Interviewer: The target is an archaeal TATA-box-binding protein: MSKVKPIIQIENVVVSVTLNQSLDLMSVVKALPDTVEYEPEQFPGLIFRLKKPKTATLIFNSGRMVCTGAKSEDLAIKAVKRVIRELKRSGIVLIGKPEIKIQNIVASANMGGRIDLEKAVFTLGRTMYEPEQFPGLIYRMDDPKVVILLFASGKLVCTGAKREEEVKQAVYKLQKKLEEEGLITYG

The starting minibinder is: MRSKEEYLKELRDFIIAHRKKPKEESEAIKEFMKVLKRFAEDHGYEDEVYHQMLVLFAMFLLALDSKDPKKKKILLEAIVGDLDMMIEDVKNQ

The two are predicted to dock like this:
Amino acid sequence: MSKVKPIIQIENVVVSVTLNQSLDLMSVVKALPDTVEYEPEQFPGLIFRLKKPKTATLIFNSGRMVCTGAKSEDLAIKAVKRVIRELKRSGIVLIGKPEIKIQNIVASANMGGRIDLEKAVFTLGRTMYEPEQFPGLIYRMDDPKVVILLFASGKLVCTGAKREEEVKQAVYKLQKKLEEEGLITYG
Amino acid sequence: MRSKEEYLKELRDFIIAHRKKPKEESEAIKEFMKVLKRFAEDHGYEDEVYHQMLVLFAMFLLALDSKDPKKKKILLEAIVGDLDMMIEDVKNQ
């Protein structure tokens, strides 16, 4: 175990919903004009905004929904369920049980040390680092399967986890690798 | 100097266009990076909106890596939703 514990924060949880039925989005607009925005000439999805938890849910006439913005798995599920309740209040009759799936968890972390990105690019494997274009090193980890934006400051962004514990696994695995290879220096 | 709202709308337009007709991956990555770089030059690397854009960039990279067209579409749609919320936030500041 490392002597320094990374600080990890969940930034976004993406949830998808499959209703398995067509939706009349114009009826939703008429029922909820202050809550939803729908301009199909620009984008085919209706945007349903919630204030608590602060989220946006994209709703398509196919019955697909994508909810984003929640800061935990629990809040993401609660948000989607609330949107479904509001759709029912707008007059939509649901034929079956909605299928709800967590699709992505994005987190940030601070490893508490400085990282030698020039050496890390050759050590970590599947990396991309072009500092004149972007200051972060892009690292693709296979297990857990995530993409990490790693910065010299020791800050990172991690995406691709399906469970909050997978975020921890990825961050700690990267920390261990950086320590073993002498790539991180603590204050 | 371009406003934060103008940058976010540029990204939203880019993501919507990419969802409809995908560009080659290396070209798409370079275009997203150009927006990030220009934003940072105008508003700074410490800006909260820049941090939020990094989250979106990570999601975009994941979408490009996805072999499942359904998952790729879901991730791109989530980025659009996030940008919509961010645009509303900067309008109210």

Designer: All structures and binding outcomes here are computed, not measured.

Interviewer: Do L to A at binder position 36 and D to E at 89 weaken its hold?

Designer: Yes, the predicted hold is reduced. Binder L36, in helix 2, rests against target F134, which the smaller alanine no longer reaches. E89 keeps the salt bridge to target K54, so lost hydrophobic packing is the likelier cause.

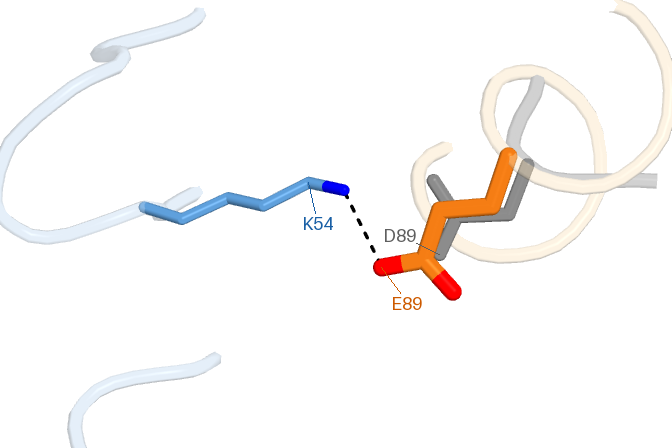
D to E at 89 beside target K54, with the old side chain gray, the new one orange and target residues blue. Only one of the repeated predictions is pictured each time, with dashes for its possible hydrogen bonds; a bond that most other predictions lack is treated as absent in the text.

Interviewer: Do V to L at 55, K to L at 71, K to Q at 73 and V to I at 80 destabilize the association?

Designer: No, the modelled association becomes more stable, and this mutant is now the current lead. Binder L55 extends its reach to target V157, and I80 adds target L58 to its contact with F43. The discarded lysines sat near positive target residues, K162 and R64. Fuller packing and less repulsion may both help.

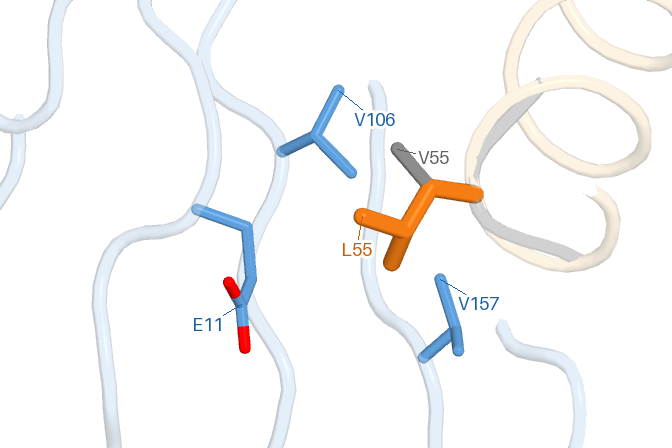
V to L at 55 with target E11, V106 and V157.

Interviewer: Is the mutant with Y to D at 50, L to F at 62, D to S at 65 and E to R at 77 a better binder?

Designer: No, it is predicted to be far poorer. Binder D65 and E77 lose their salt bridges to target R140 and R64, while F62 loses leucine's contacts with target V147 and T159. Removing acids that face arginines is probably costly.

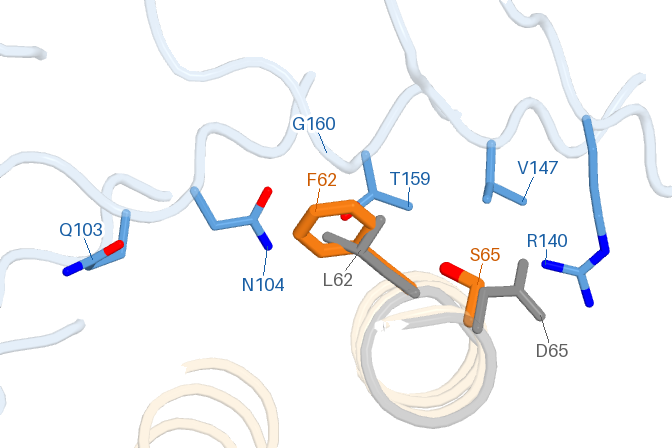
L to F at 62 and D to S at 65 near target R140, V147 and T159.

Interviewer: How do K to E at 9, R to Y at 19 and M to I at 33 fare?

Designer: About equally with the current lead in the predictions, so it stays. Binder Y19 keeps the contact with target F43 without placing a positive charge near R64. I33 still meets target F134, and position 9 has no lasting contact.

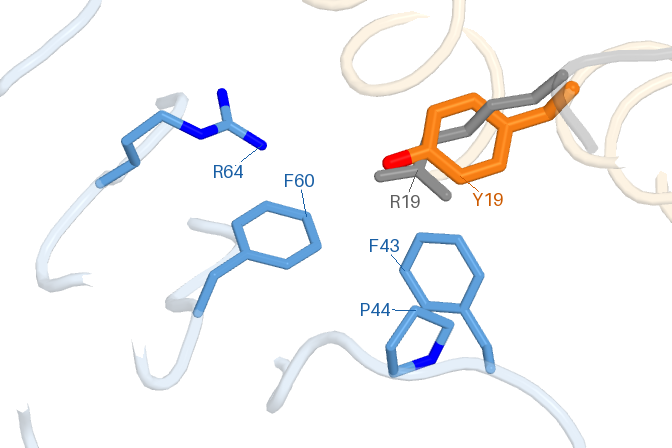
R to Y at 19 near target F43 and R64.

Interviewer: Might H to Y at 51 and F to D at 57 make binding poorer?

Designer: Yes, poorer binding is expected. Binder Y51 gains hydrogen bonds to target E11 and S108, but F57 in helix 3 lay against target F134 and I138. Putting a charge on that hydrophobic patch plausibly outweighs the gain.

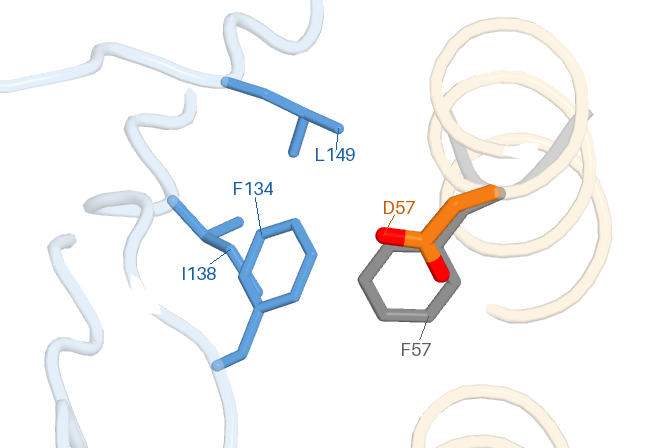
F to D at 57 with target F134, I138 and L149.

Interviewer: Do R to W at 19 and L to D at 71 loosen the binder's hold?

Designer: Yes, the predicted hold is much weaker. Binder W19 touches target P44 as well as F43, and D71, like the leucine, only grazes target Q103. Binder K37 loses its hydrogen bond to the backbone of target E132, but the contacts hardly explain so large a drop.

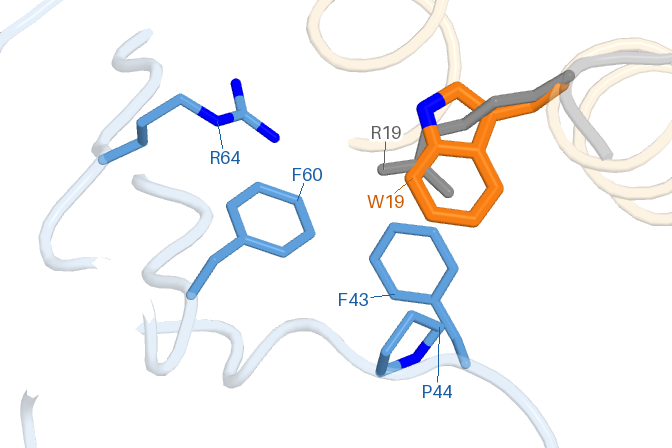
R to W at 19 near target F43 and P44.

Interviewer: Do A to P at 58, L to F at 62 and L to H at 75 make the association less stable?

Designer: Yes, far less stable in the model, although all these positions still touch the target. Proline may distort binder helix 3 where it crosses target L149 and T159. F62 again loses target T159, and H75 offers a more polar side chain to target N104.

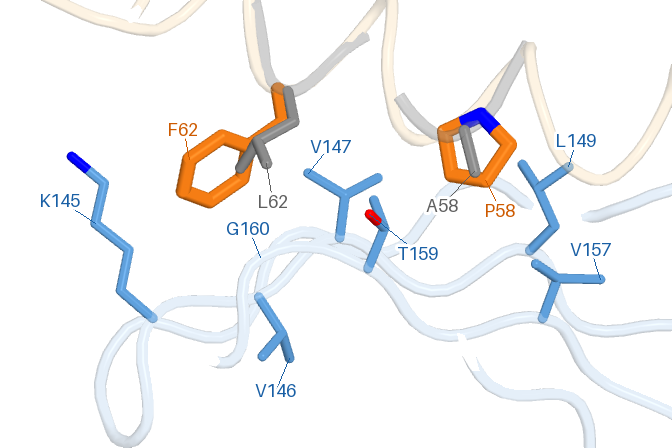
A to P at 58 and L to F at 62 near target V147, L149 and T159.

Interviewer: Do I to T at 16 and K to M at 37 give a better binder?

Designer: No, it is predicted to be on par, and the current lead stays. Binder T16 largely loses touch with target F43, while M37 trades the hydrogen bond to target E132 for packing against P135. These changes may offset each other or matter little.

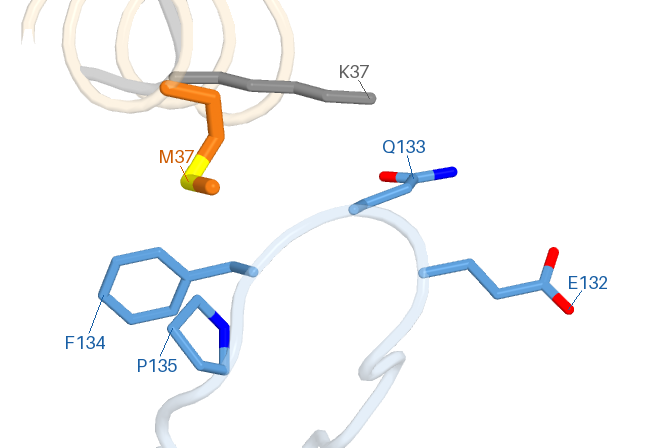
K to M at 37 near target E132 and P135.

Interviewer: How does the mutant with K to N at 30 and K to A at 72 fare?

Designer: It fares better in the predictions and becomes the current lead. Neither position has a lasting target contact before or after, so contacts don't explain it. Shedding positive charge might suit a target surface rich in lysine and arginine.

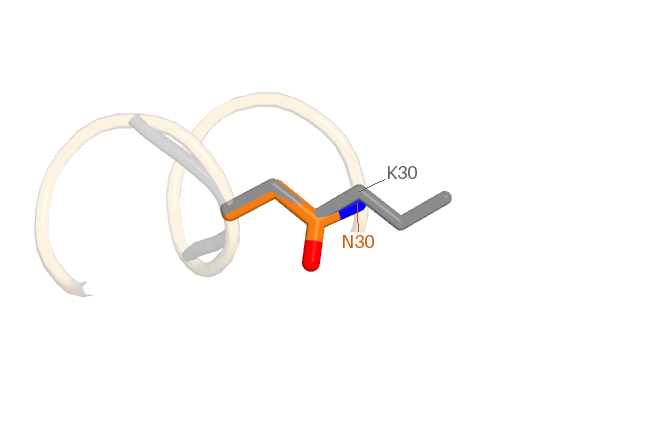
K to N at 30, with no target residue close enough to draw.

Interviewer: Might M to I at 33, Y to F at 50 and K to E at 70 bind more poorly?

Designer: No, binding is expected to improve, and this mutant takes over as the current lead. Binder I33 only brushes target F134, which methionine lay against, and neither F50 nor E70 makes a steady contact. Another lysine is gone, but the cause remains unclear.

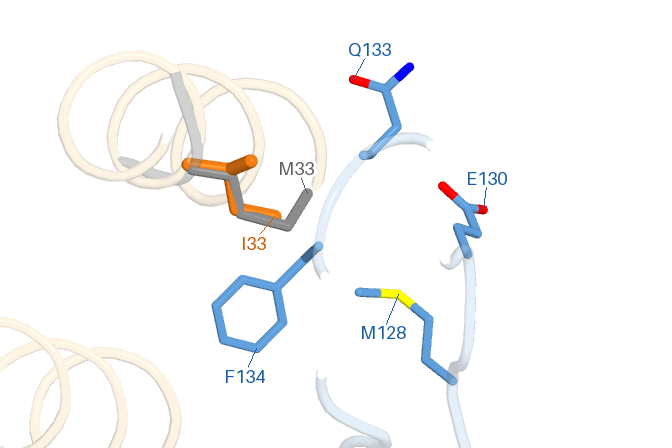
M to I at 33 near target Q133 and F134.

Interviewer: Do R to Y at 19, S to K at 26 and D to M at 89 reduce the hold?

Designer: Yes, the predicted hold falls sharply. Binder Y19 still meets target F43, though I16 no longer does, and K26 adds positive charge without a contact. Methionine at 89, near the end of helix 4, gives up the salt bridge to target K54.

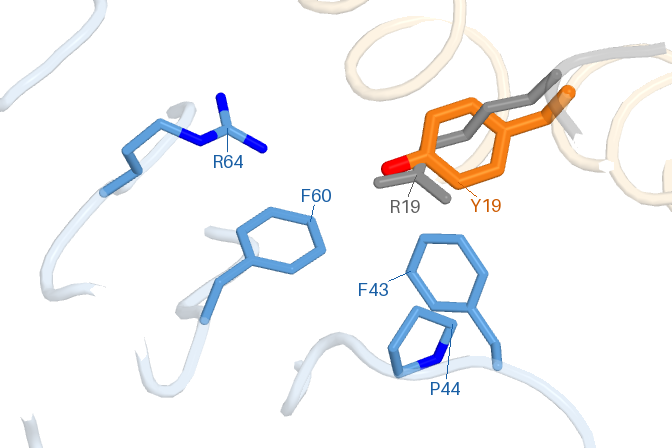
R to Y at 19 near target F43 and R64.

Interviewer: Do D to M at 89 and K to R at 91 destabilize the association?

Designer: Yes, the computed association is much less stable. Binder position 91 stays positive and out of contact, while M89 merely skims target K54. That points to the missing salt bridge.

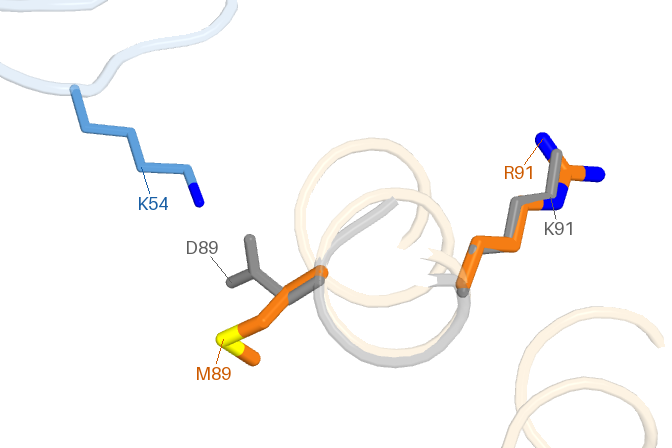
D to M at 89 and K to R at 91, with target K54.

Interviewer: Is the mutant with L to V at 55, M to S at 59 and D to S at 82 a better binder?

Designer: No, it is predicted to be much poorer. Binder V55 falls short of target V157, and S59 loses most of methionine's contact with target V106. S82 keeps a hydrogen bond to target T68 but not N12. The smaller side chains probably leave the target's strands poorly covered.

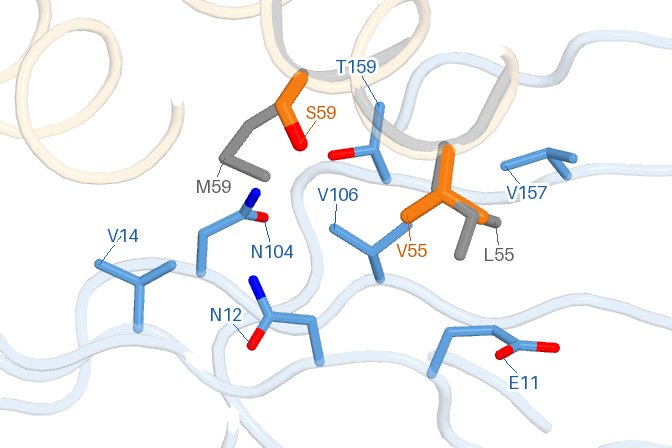
L to V at 55 and M to S at 59 near target V106 and V157.

Interviewer: How do Y to H at 7 and E to K at 48 fare?

Designer: Far worse in the predictions, though neither position contacts the target steadily, leaving no direct explanation. The added positive charge, or a disturbance of the binder's own fold, could be responsible.

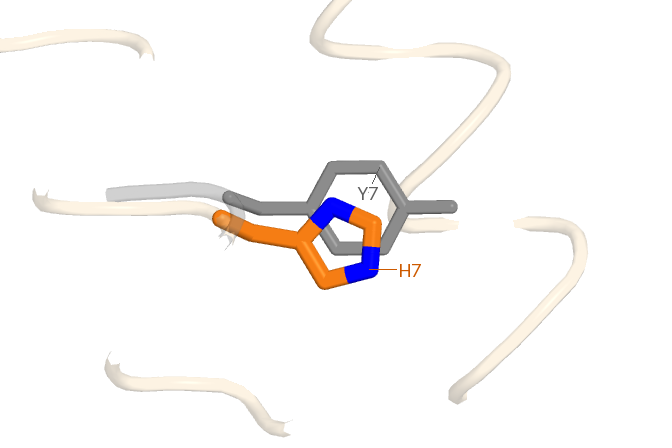
Y to H at 7, with no target residue near enough to draw.

Interviewer: Might R to Y at 19 with D to M at 89 bind more poorly?

Designer: Yes, poorer binding is expected. Binder Y19 retains target F43, while M89 again loses the bridge to target K54. Y19 appeared earlier in a neutral mutant, whereas every mutant with M89 falls behind, so position 89 is the stronger suspect.

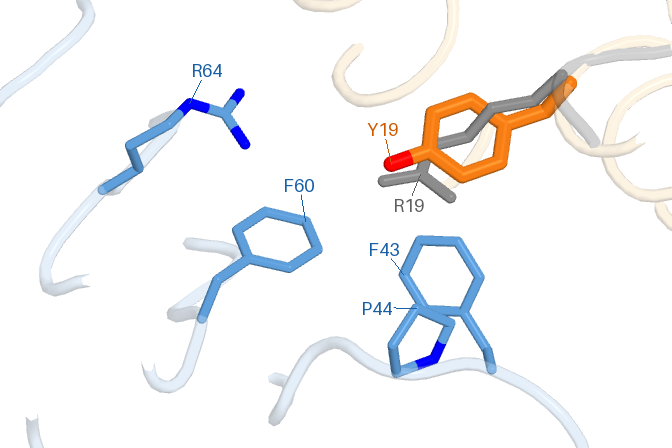
R to Y at 19 with target F43, P44, F60 and R64.

Interviewer: Which design is best overall?

Designer: The current lead, predicted to bind far better than the start. It carries L55, L71, Q73 and I80, then N30 and A72, then I33, F50 and E70: MRSKEEYLKELRDFIIAHRKKPKEESEAINEFIKVLKRFAEDHGYEDEVFHQMLLLFAMFLLALDSKDPELAQILLEAIIGDLDMMIEDVKNQ

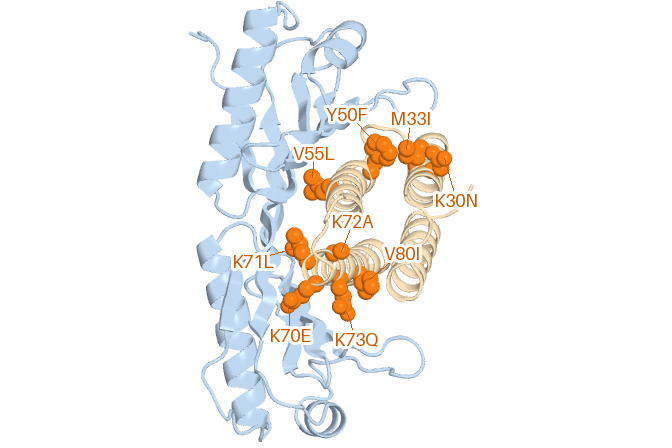
The final complex, with the target pale blue, the binder pale orange and side chains that differ from the start as orange spheres.

Interviewer: What does this target want from a binder?

Designer: The predictions favor hydrophobic helix faces across its strands, with acids meeting its basic residues. Substitutions came in groups, so individual preferences are inferences.

Binder L36, L54 and F57 gather around target F134. Along helix 3, L55 and M59 cover target V106, a small A58 sits against L149, and L62 meets V147 and T159. In helix 4, I80 spans target F43 and L58, and M85 lies against A56 and T68.

Among polar contacts, the predictions favor keeping binder D65 by target R140, E77 by R64, D84 by R49 and D89 by K54, with D82 hydrogen bonding to N12 and T68.

They also favor neutral or acidic residues over lysines at binder positions 70 to 73. They argue against shrinking the hydrophobic contacts at 36, 55 and 59, a charge at 57, proline at 58, phenylalanine at 62, and removing the acids that pair with the target's lysine and arginines.